The target is an acyl-CoA thioesterase from Alcaligenaceae.

Target sequence: MRWADADALNHLNNAVYFRYMEEGRISMFYTSHAPQSSQFGPVVVHCSCDFKKSIVYPATVRVTHRLIRIGRSSMEHEVDLSVVDGDKAELRAQGRSVMVWMDFKADKSHPWPADVLEALSRVMKR

Starting minibinder sequence: MPEIRVAFLPLPDGTVLRLEITPDPEAAEEEASDDDRLGVFIARATPIPREEAERRIAAGEGRYR

The two are predicted to dock like this:
């Protein structure tokens, strides 16, 4: 029973943290003004998270994306989730995500368009 | 005027987490150090009752995610 209780509690925290990572990804594309298309777009193909400490709500969560690796059709980020309290920030989770530029009509990956990469580069360094 | 996004995330306990998402204004300041610039966003997260979330969504504040 206690293992099941811990698993259920941990599962709740895991799901919420992945939603933070998703919102960060959406915000990154949105604020970069990357070109939009109904045929092409990013798709997350891998998402993992190391959970360090739970978040007590209400809270201000800082989501930081750092580009680790970029391929012809893929991109990998490290994502830090920290709780901000005044001047202090405490890391609560660190995740990784991989997304692929997808051709939805052909149902397969497609190289990053140059204009999309240029737009994203304005909001992501190193 | 800021690009604020609001999202409502239902929680298993029946409450709804209201996320107010903006670019981090302090991250927009020029960094003179050797630090890498990264995409940095702030999410102000407040749990609210489901009924309140539904009222806010009906008023056009945001939507469920």
């Amino acid at each position: 029973m206690r293992w099941a209780d811990a698993d259920a509690l941990n599962h709740l925290n895991n799901a919420v943290y992945f939603r933070y990572m998703e919102e960060g990804r959406i915000s990154m594309f949105y604020t970069s003004h990357a070109p939009q298309s109904s045929q092409f777009g990013p798709v997350v193909v891998h998402c993992s998270c190391d959970f360090k400490k739970s978040i007590v709500y209400p809270a201000t969560v800082r989501v930081t994306h750092r580009l680790i690796r970029i391929g012809r059709s893929s991109m990998e980020h490290e994502v830090d989730l920290s709780v901000v309290d005044g001047d202090k920030a405490e890391l609560r989770a660190q995740g990784r995500s991989v997304m692929v530029w997808m051709d939805f009509k052909a149902d397969k990956s497609h190289p990053w368009p140059a204009d999309v990469l240029e737009a994203l580069s304005r909001v992501m360094k190193r | 005027m800021p690009e604020i996004r609001v999202a409502f995330l239902p929680l298993p306990d029946g409450t709804v987490l209201r996320l107010e998402i903006t670019p981090d204004p302090e991250a927009a300041e020029e960094e003179a150090s050797d630090d890498d610039r990264l995409g940095v966003f702030i999410a102000r997260a407040t749990p609210i009752p489901r009924e309140e979330a539904e009222r806010r969504i009906a008023a056009g504040e945001g939507r469920y995610r």

All structures and outcomes here are computed predictions, plausible but untested by experiment.

## Round 1

Q: How does the binder mutation p.Ala45Lys, in strand 3, fare?

A: It scores below the starting design, which remains the current lead. Neither version is placed reliably on the target, so contacts cannot explain why.

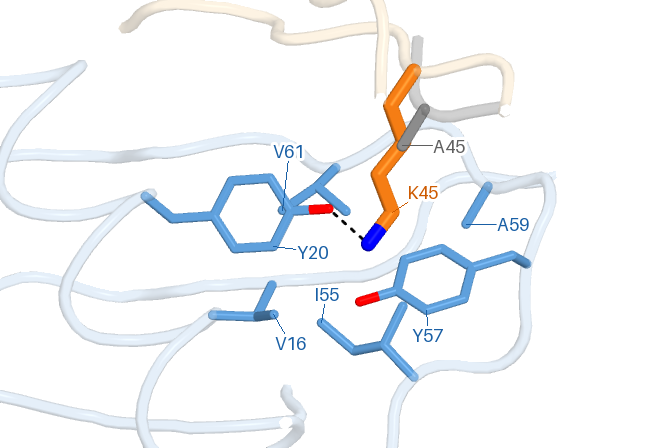
Binder mutation p.Ala45Lys, with the old side chain gray, the new one orange, and target residues including Tyr20 and Tyr57 blue. In every panel, a dashed line is a polar contact in that particular model; the description keeps to bonds found in a majority of the models.

## Round 2

Q: What does p.Val40Ala do in the same strand?

A: The variant scores below the current lead and is dropped. The side chain shrinks, but its target partners are uncertain before and after.

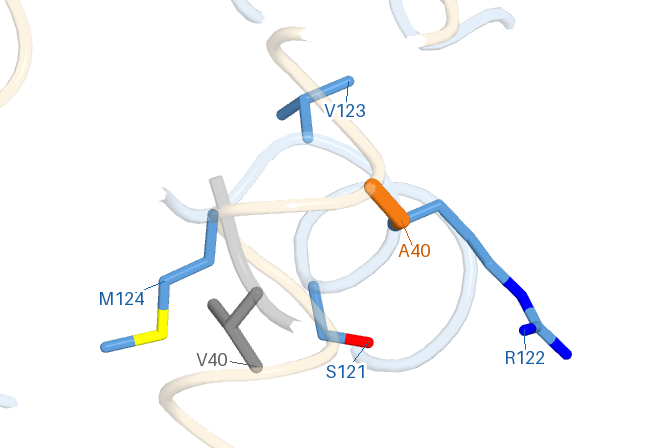
p.Val40Ala with target Ser121 to Met124, the old binder overlaid on the new pose.

## Round 3

Q: What follows from the loop mutation p.Glu3Gln?

A: It scores about level with the current lead and is not kept. Removing the charge leaves the binding arrangement unresolved.

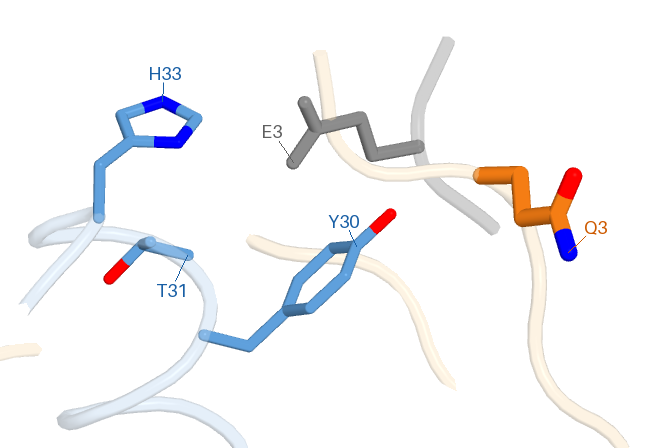
p.Glu3Gln with target Tyr30, Thr31 and His33.

## Round 4

Q: How does p.Phe41Leu, in strand 3, compare?

A: It scores below the current lead and is discarded. Without a dependable pose, the cost of losing the ring cannot be traced to a contact.

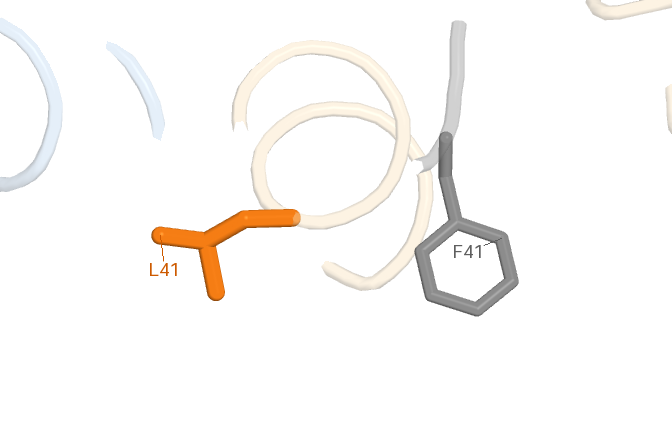
p.Phe41Leu, the old binder overlaid on the new pose, with no target residue near enough to draw.

## Round 5

Q: What happens with p.Asp36Gly, in a loop?

A: The two versions score alike, so Asp36 stays. The aspartate version has no trustworthy placement, and the glycine only grazes target Arg66 and Leu67.

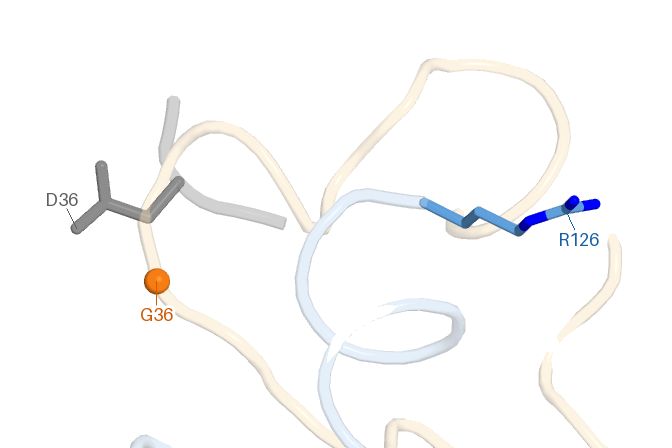
p.Asp36Gly with target Arg126.

## Round 6

Q: How does p.Ala43Ile fare in strand 3?

A: It scores above the current lead and replaces it. Where the pose was uncertain, Ile43 now rests against target Tyr20 and Val63 and shares a backbone hydrogen bond with target Val61. Hydrophobic and well suited to strands, isoleucine probably helps settle the pairing of binder and target strands.

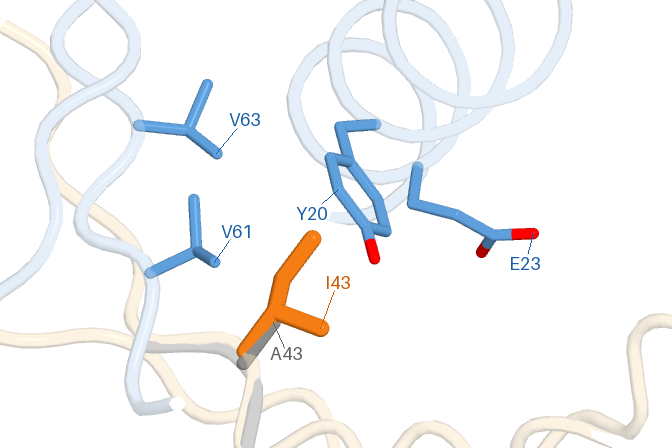
p.Ala43Ile with target Tyr20, Glu23, Val61 and Val63.

## Round 7

Q: What does the loop mutation p.Gly62Ser do?

A: Scoring above the current lead, it is carried forward. Neither residue contacts the target consistently, and binder Arg65 loses a backbone hydrogen bond to target Arg19 and a salt bridge with target Glu23. The contacts do not explain the gain.

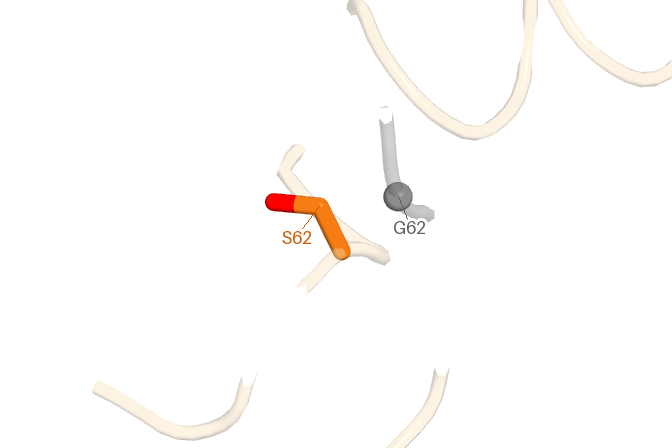
p.Gly62Ser, with no target residue near enough to draw.

## Round 8

Q: What comes of p.Gly39Ile, in strand 3?

A: This variant scores above the current lead and takes over. Ile39 keeps glycine's backbone hydrogen bond with target His65 and adds packing against target Met28, Val123 and Met124, likely covering a hydrophobic patch that glycine cannot reach. Binder Asp36 also gains a salt bridge with target Arg66, and binder Phe41 meets target Gly24.

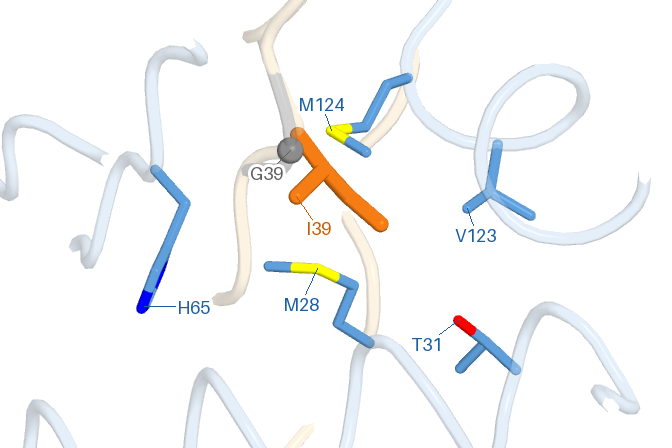
p.Gly39Ile with target Met28, His65, Val123 and Met124.

## Round 9

Q: How does p.Thr46Val, further along that strand, compare?

A: It scores roughly even with the current lead and is set aside. Both residues merely brush target Pro58, which suggests the hydroxyl matters little.

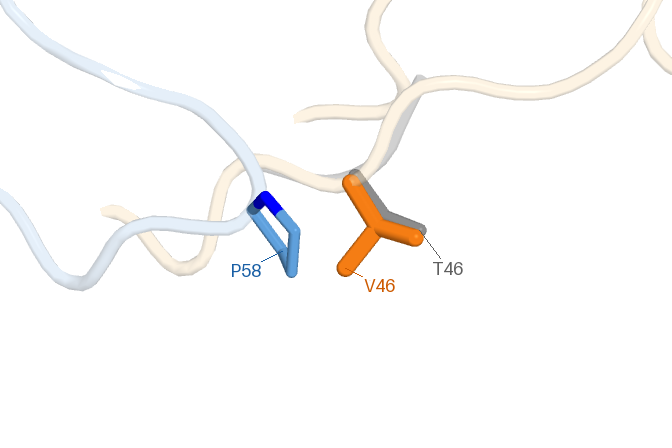
p.Thr46Val with target Pro58.

## Round 10

Q: What happens with p.Arg37Pro, in the loop before strand 3?

A: It scores above the current lead and is adopted. Pro37 retains arginine's packing and backbone hydrogen bond with target Leu67 and also reaches target Met124. Binder Asp36 trades its salt bridge for packing against target Arg66 and Leu67, binder Ala28 meets target Lys125, and binder Ile21 leaves target Glu23. Proline may stiffen the loop while extending hydrophobic contact.

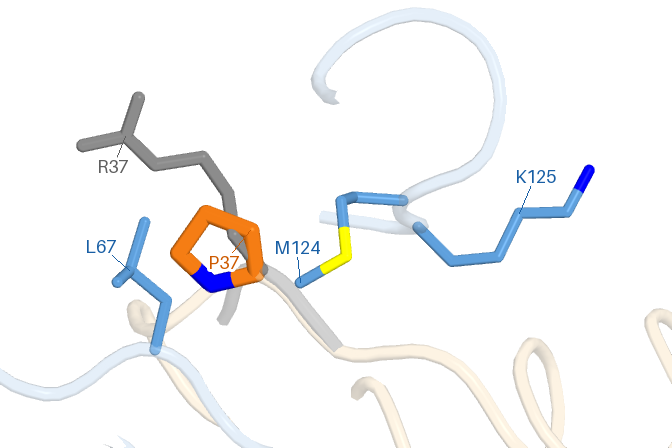
p.Arg37Pro with target Leu67, Met124 and Lys125.

## Round 11

Q: How does p.Phe41Trp fare in strand 3?

A: Tryptophan scores below the current lead, so Phe41 stays. It keeps the backbone hydrogen bond with target Val63 and contact with target Ser27 and Met28, but exchanges target Gly24 for Thr31. Binder Ile39 loses target Met28, suggesting that the larger ring crowds its neighbour.

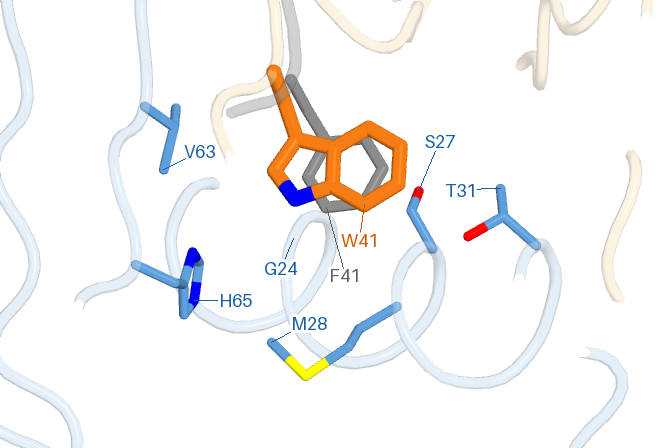
p.Phe41Trp with target Gly24, Ser27, Met28 and Thr31.

## Round 12

Q: What does p.Ala45Ser do in strand 3?

A: It scores on a par with the current lead and is not retained. Like alanine, serine lies against target Tyr57 and pairs with the backbone of target Ala59. It adds a hydrogen bond to target Tyr20, and binder Ile21 regains target Glu23. The new bond may only repay the cost of taking the hydroxyl out of water.

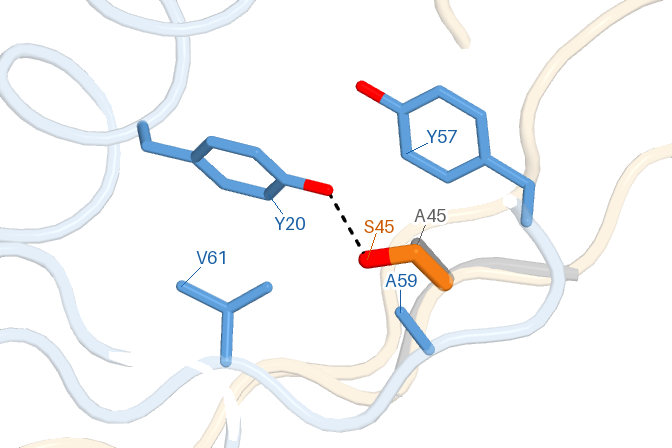
p.Ala45Ser with target Tyr20, Tyr57 and Ala59.

## Round 13

Q: What follows from p.Glu29Ala, in the binder's helix?

A: It scores about the same as the current lead, which stands. Glutamate's packing against target Lys125 dwindles to a light touch, so it seems dispensable. Binder Glu31 moves its salt bridge from target Arg62 to Arg66 and nears the like-charged target Asp80, while binder Tyr64 loses target Ile26.

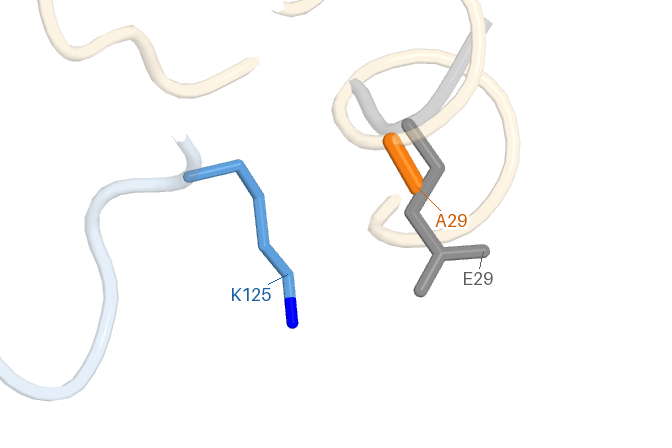
p.Glu29Ala with target Lys125.

## Round 14

Q: How does p.Phe41Met compare in strand 3?

A: Methionine scores about level with the current lead and is not kept. It holds target Ser27 and the backbone bond with target Val63 but gives up target Gly24 and Met28, while binder Ile21 regains target Glu23. Unlike tryptophan, this flexible chain preserves binder Ile39's packing, which may be why it is tolerated.

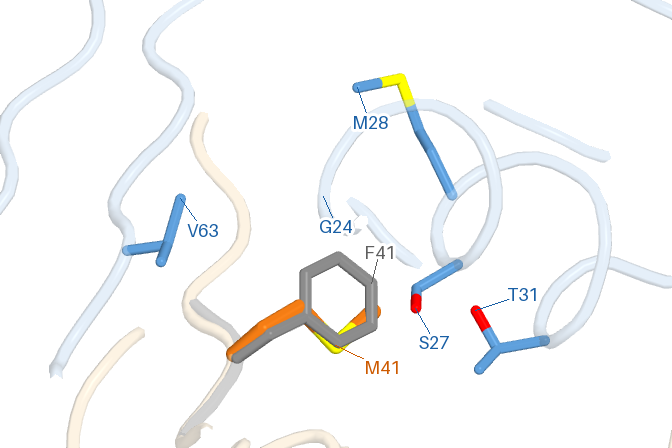
p.Phe41Met with target Gly24, Ser27, Met28 and Val63.

## Round 15

Q: What comes of p.Glu29Asp, in the helix?

A: It scores below the current lead and is dropped. The shorter side chain loses target Lys125, and binder Tyr64 loses target Ile26. Alanine has similar losses without penalty, so aspartate's poorer fit to helices may be the cause.

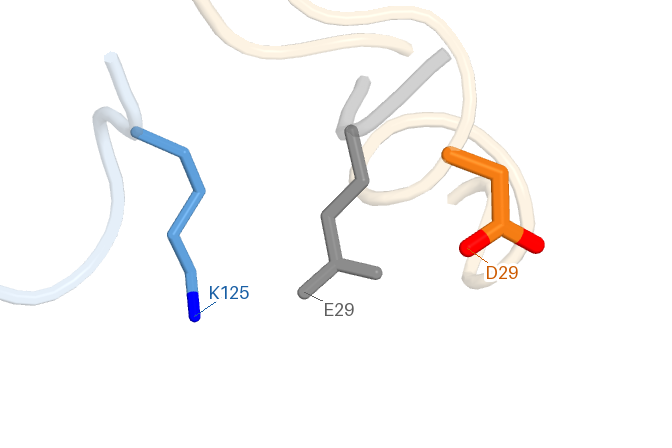
p.Glu29Asp with target Lys125.

## Round 16

Q: What does p.Ala7Glu do in strand 1?

A: The variant scores even with the current lead, or nearly so, and Ala7 stays. Alanine only skims target Arg19 and Glu23, whereas glutamate forms a salt bridge with the first and presses against the negatively charged second. Attraction and repulsion plausibly cancel. Binder Ile21 also regains target Glu23, and binder Asp35 adds a backbone hydrogen bond to target Arg126.

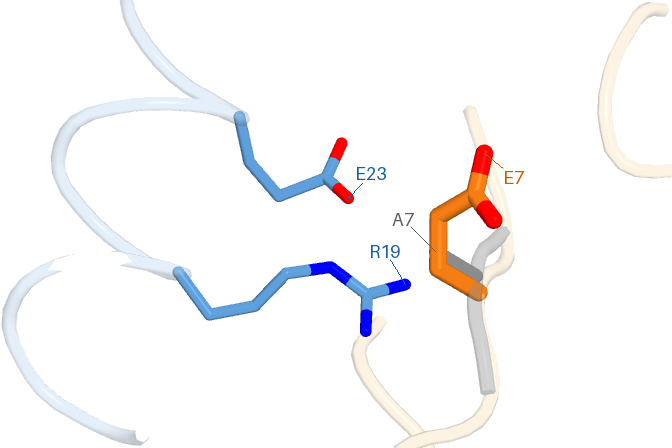
p.Ala7Glu with target Arg19 and Glu23.

## Round 17

Q: How does the loop mutation p.Glu3Val fare?

A: It scores above the current lead and is kept. Glutamate grazes target Tyr30, while valine has no lasting target contact. Binder Ile4 takes over Tyr30 from binder Arg5, which also loses its hydrogen bond to target Ser27 and nears the like-charged target Arg19. Binder Tyr64 gains a hydrogen bond to Ser27's backbone, and binder Asp36 leaves target Leu67. The benefit is probably indirect, and glutamine's earlier tie suggests that charge removal alone may not account for it.

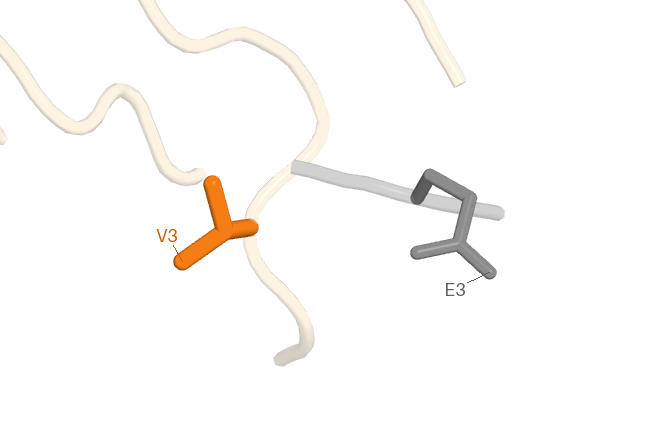
p.Glu3Val, the old binder overlaid on the new pose, with no target residue near enough to draw.

## What the predictions favor

The best design combines p.Ala43Ile, p.Gly62Ser, p.Gly39Ile, p.Arg37Pro and p.Glu3Val. It scores far above the start, with a confidently predicted interface.

Final sequence: MPVIRVAFLPLPDGTVLRLEITPDPEAAEEEASDDDPLIVFIIRATPIPREEAERRIAAGESRYR

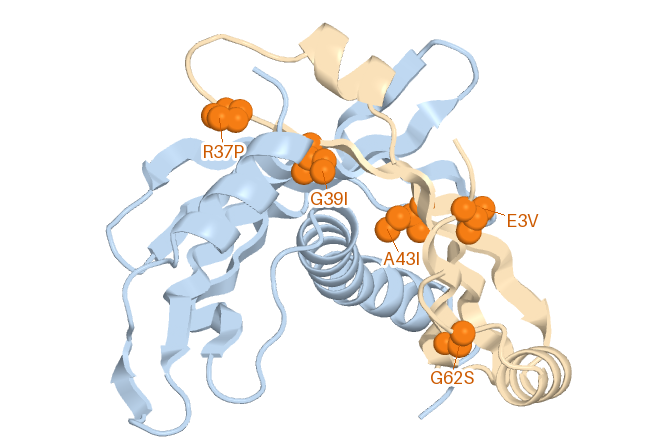
The final complex, with the target pale blue, the binder pale orange and side chains changed from the start as orange spheres.

The predictions favor a binder whose backbone at positions 37, 39, 41, 43 and 45 pairs with target Leu67, His65, Val63, Val61 and Ala59. Along this stretch they favor proline at 37, hydrophobic isoleucines at 39 and 43, phenylalanine or methionine at 41, and a small alanine or serine at 45.

Around this core, binder Ile4 and Tyr64 cover target Tyr30. Modelled salt bridges join binder Arg5 to target Glu23, binder Glu29 to target Lys125, and binder Glu31 to target Arg62 and Arg66. Binder Val3 and Ser62 are favored despite lacking stable target contacts.

The binder substitutions to avoid are tryptophan at 41 and aspartate at 29, along with lysine at 45, alanine at 40 and leucine at 41, though those three are judged only on uncertain poses. Added polar contacts at 7 and 45 bring no predicted advantage, and the most readily explained gains come from placing nonpolar side chains against the hydrophobic surface beside the target's strand.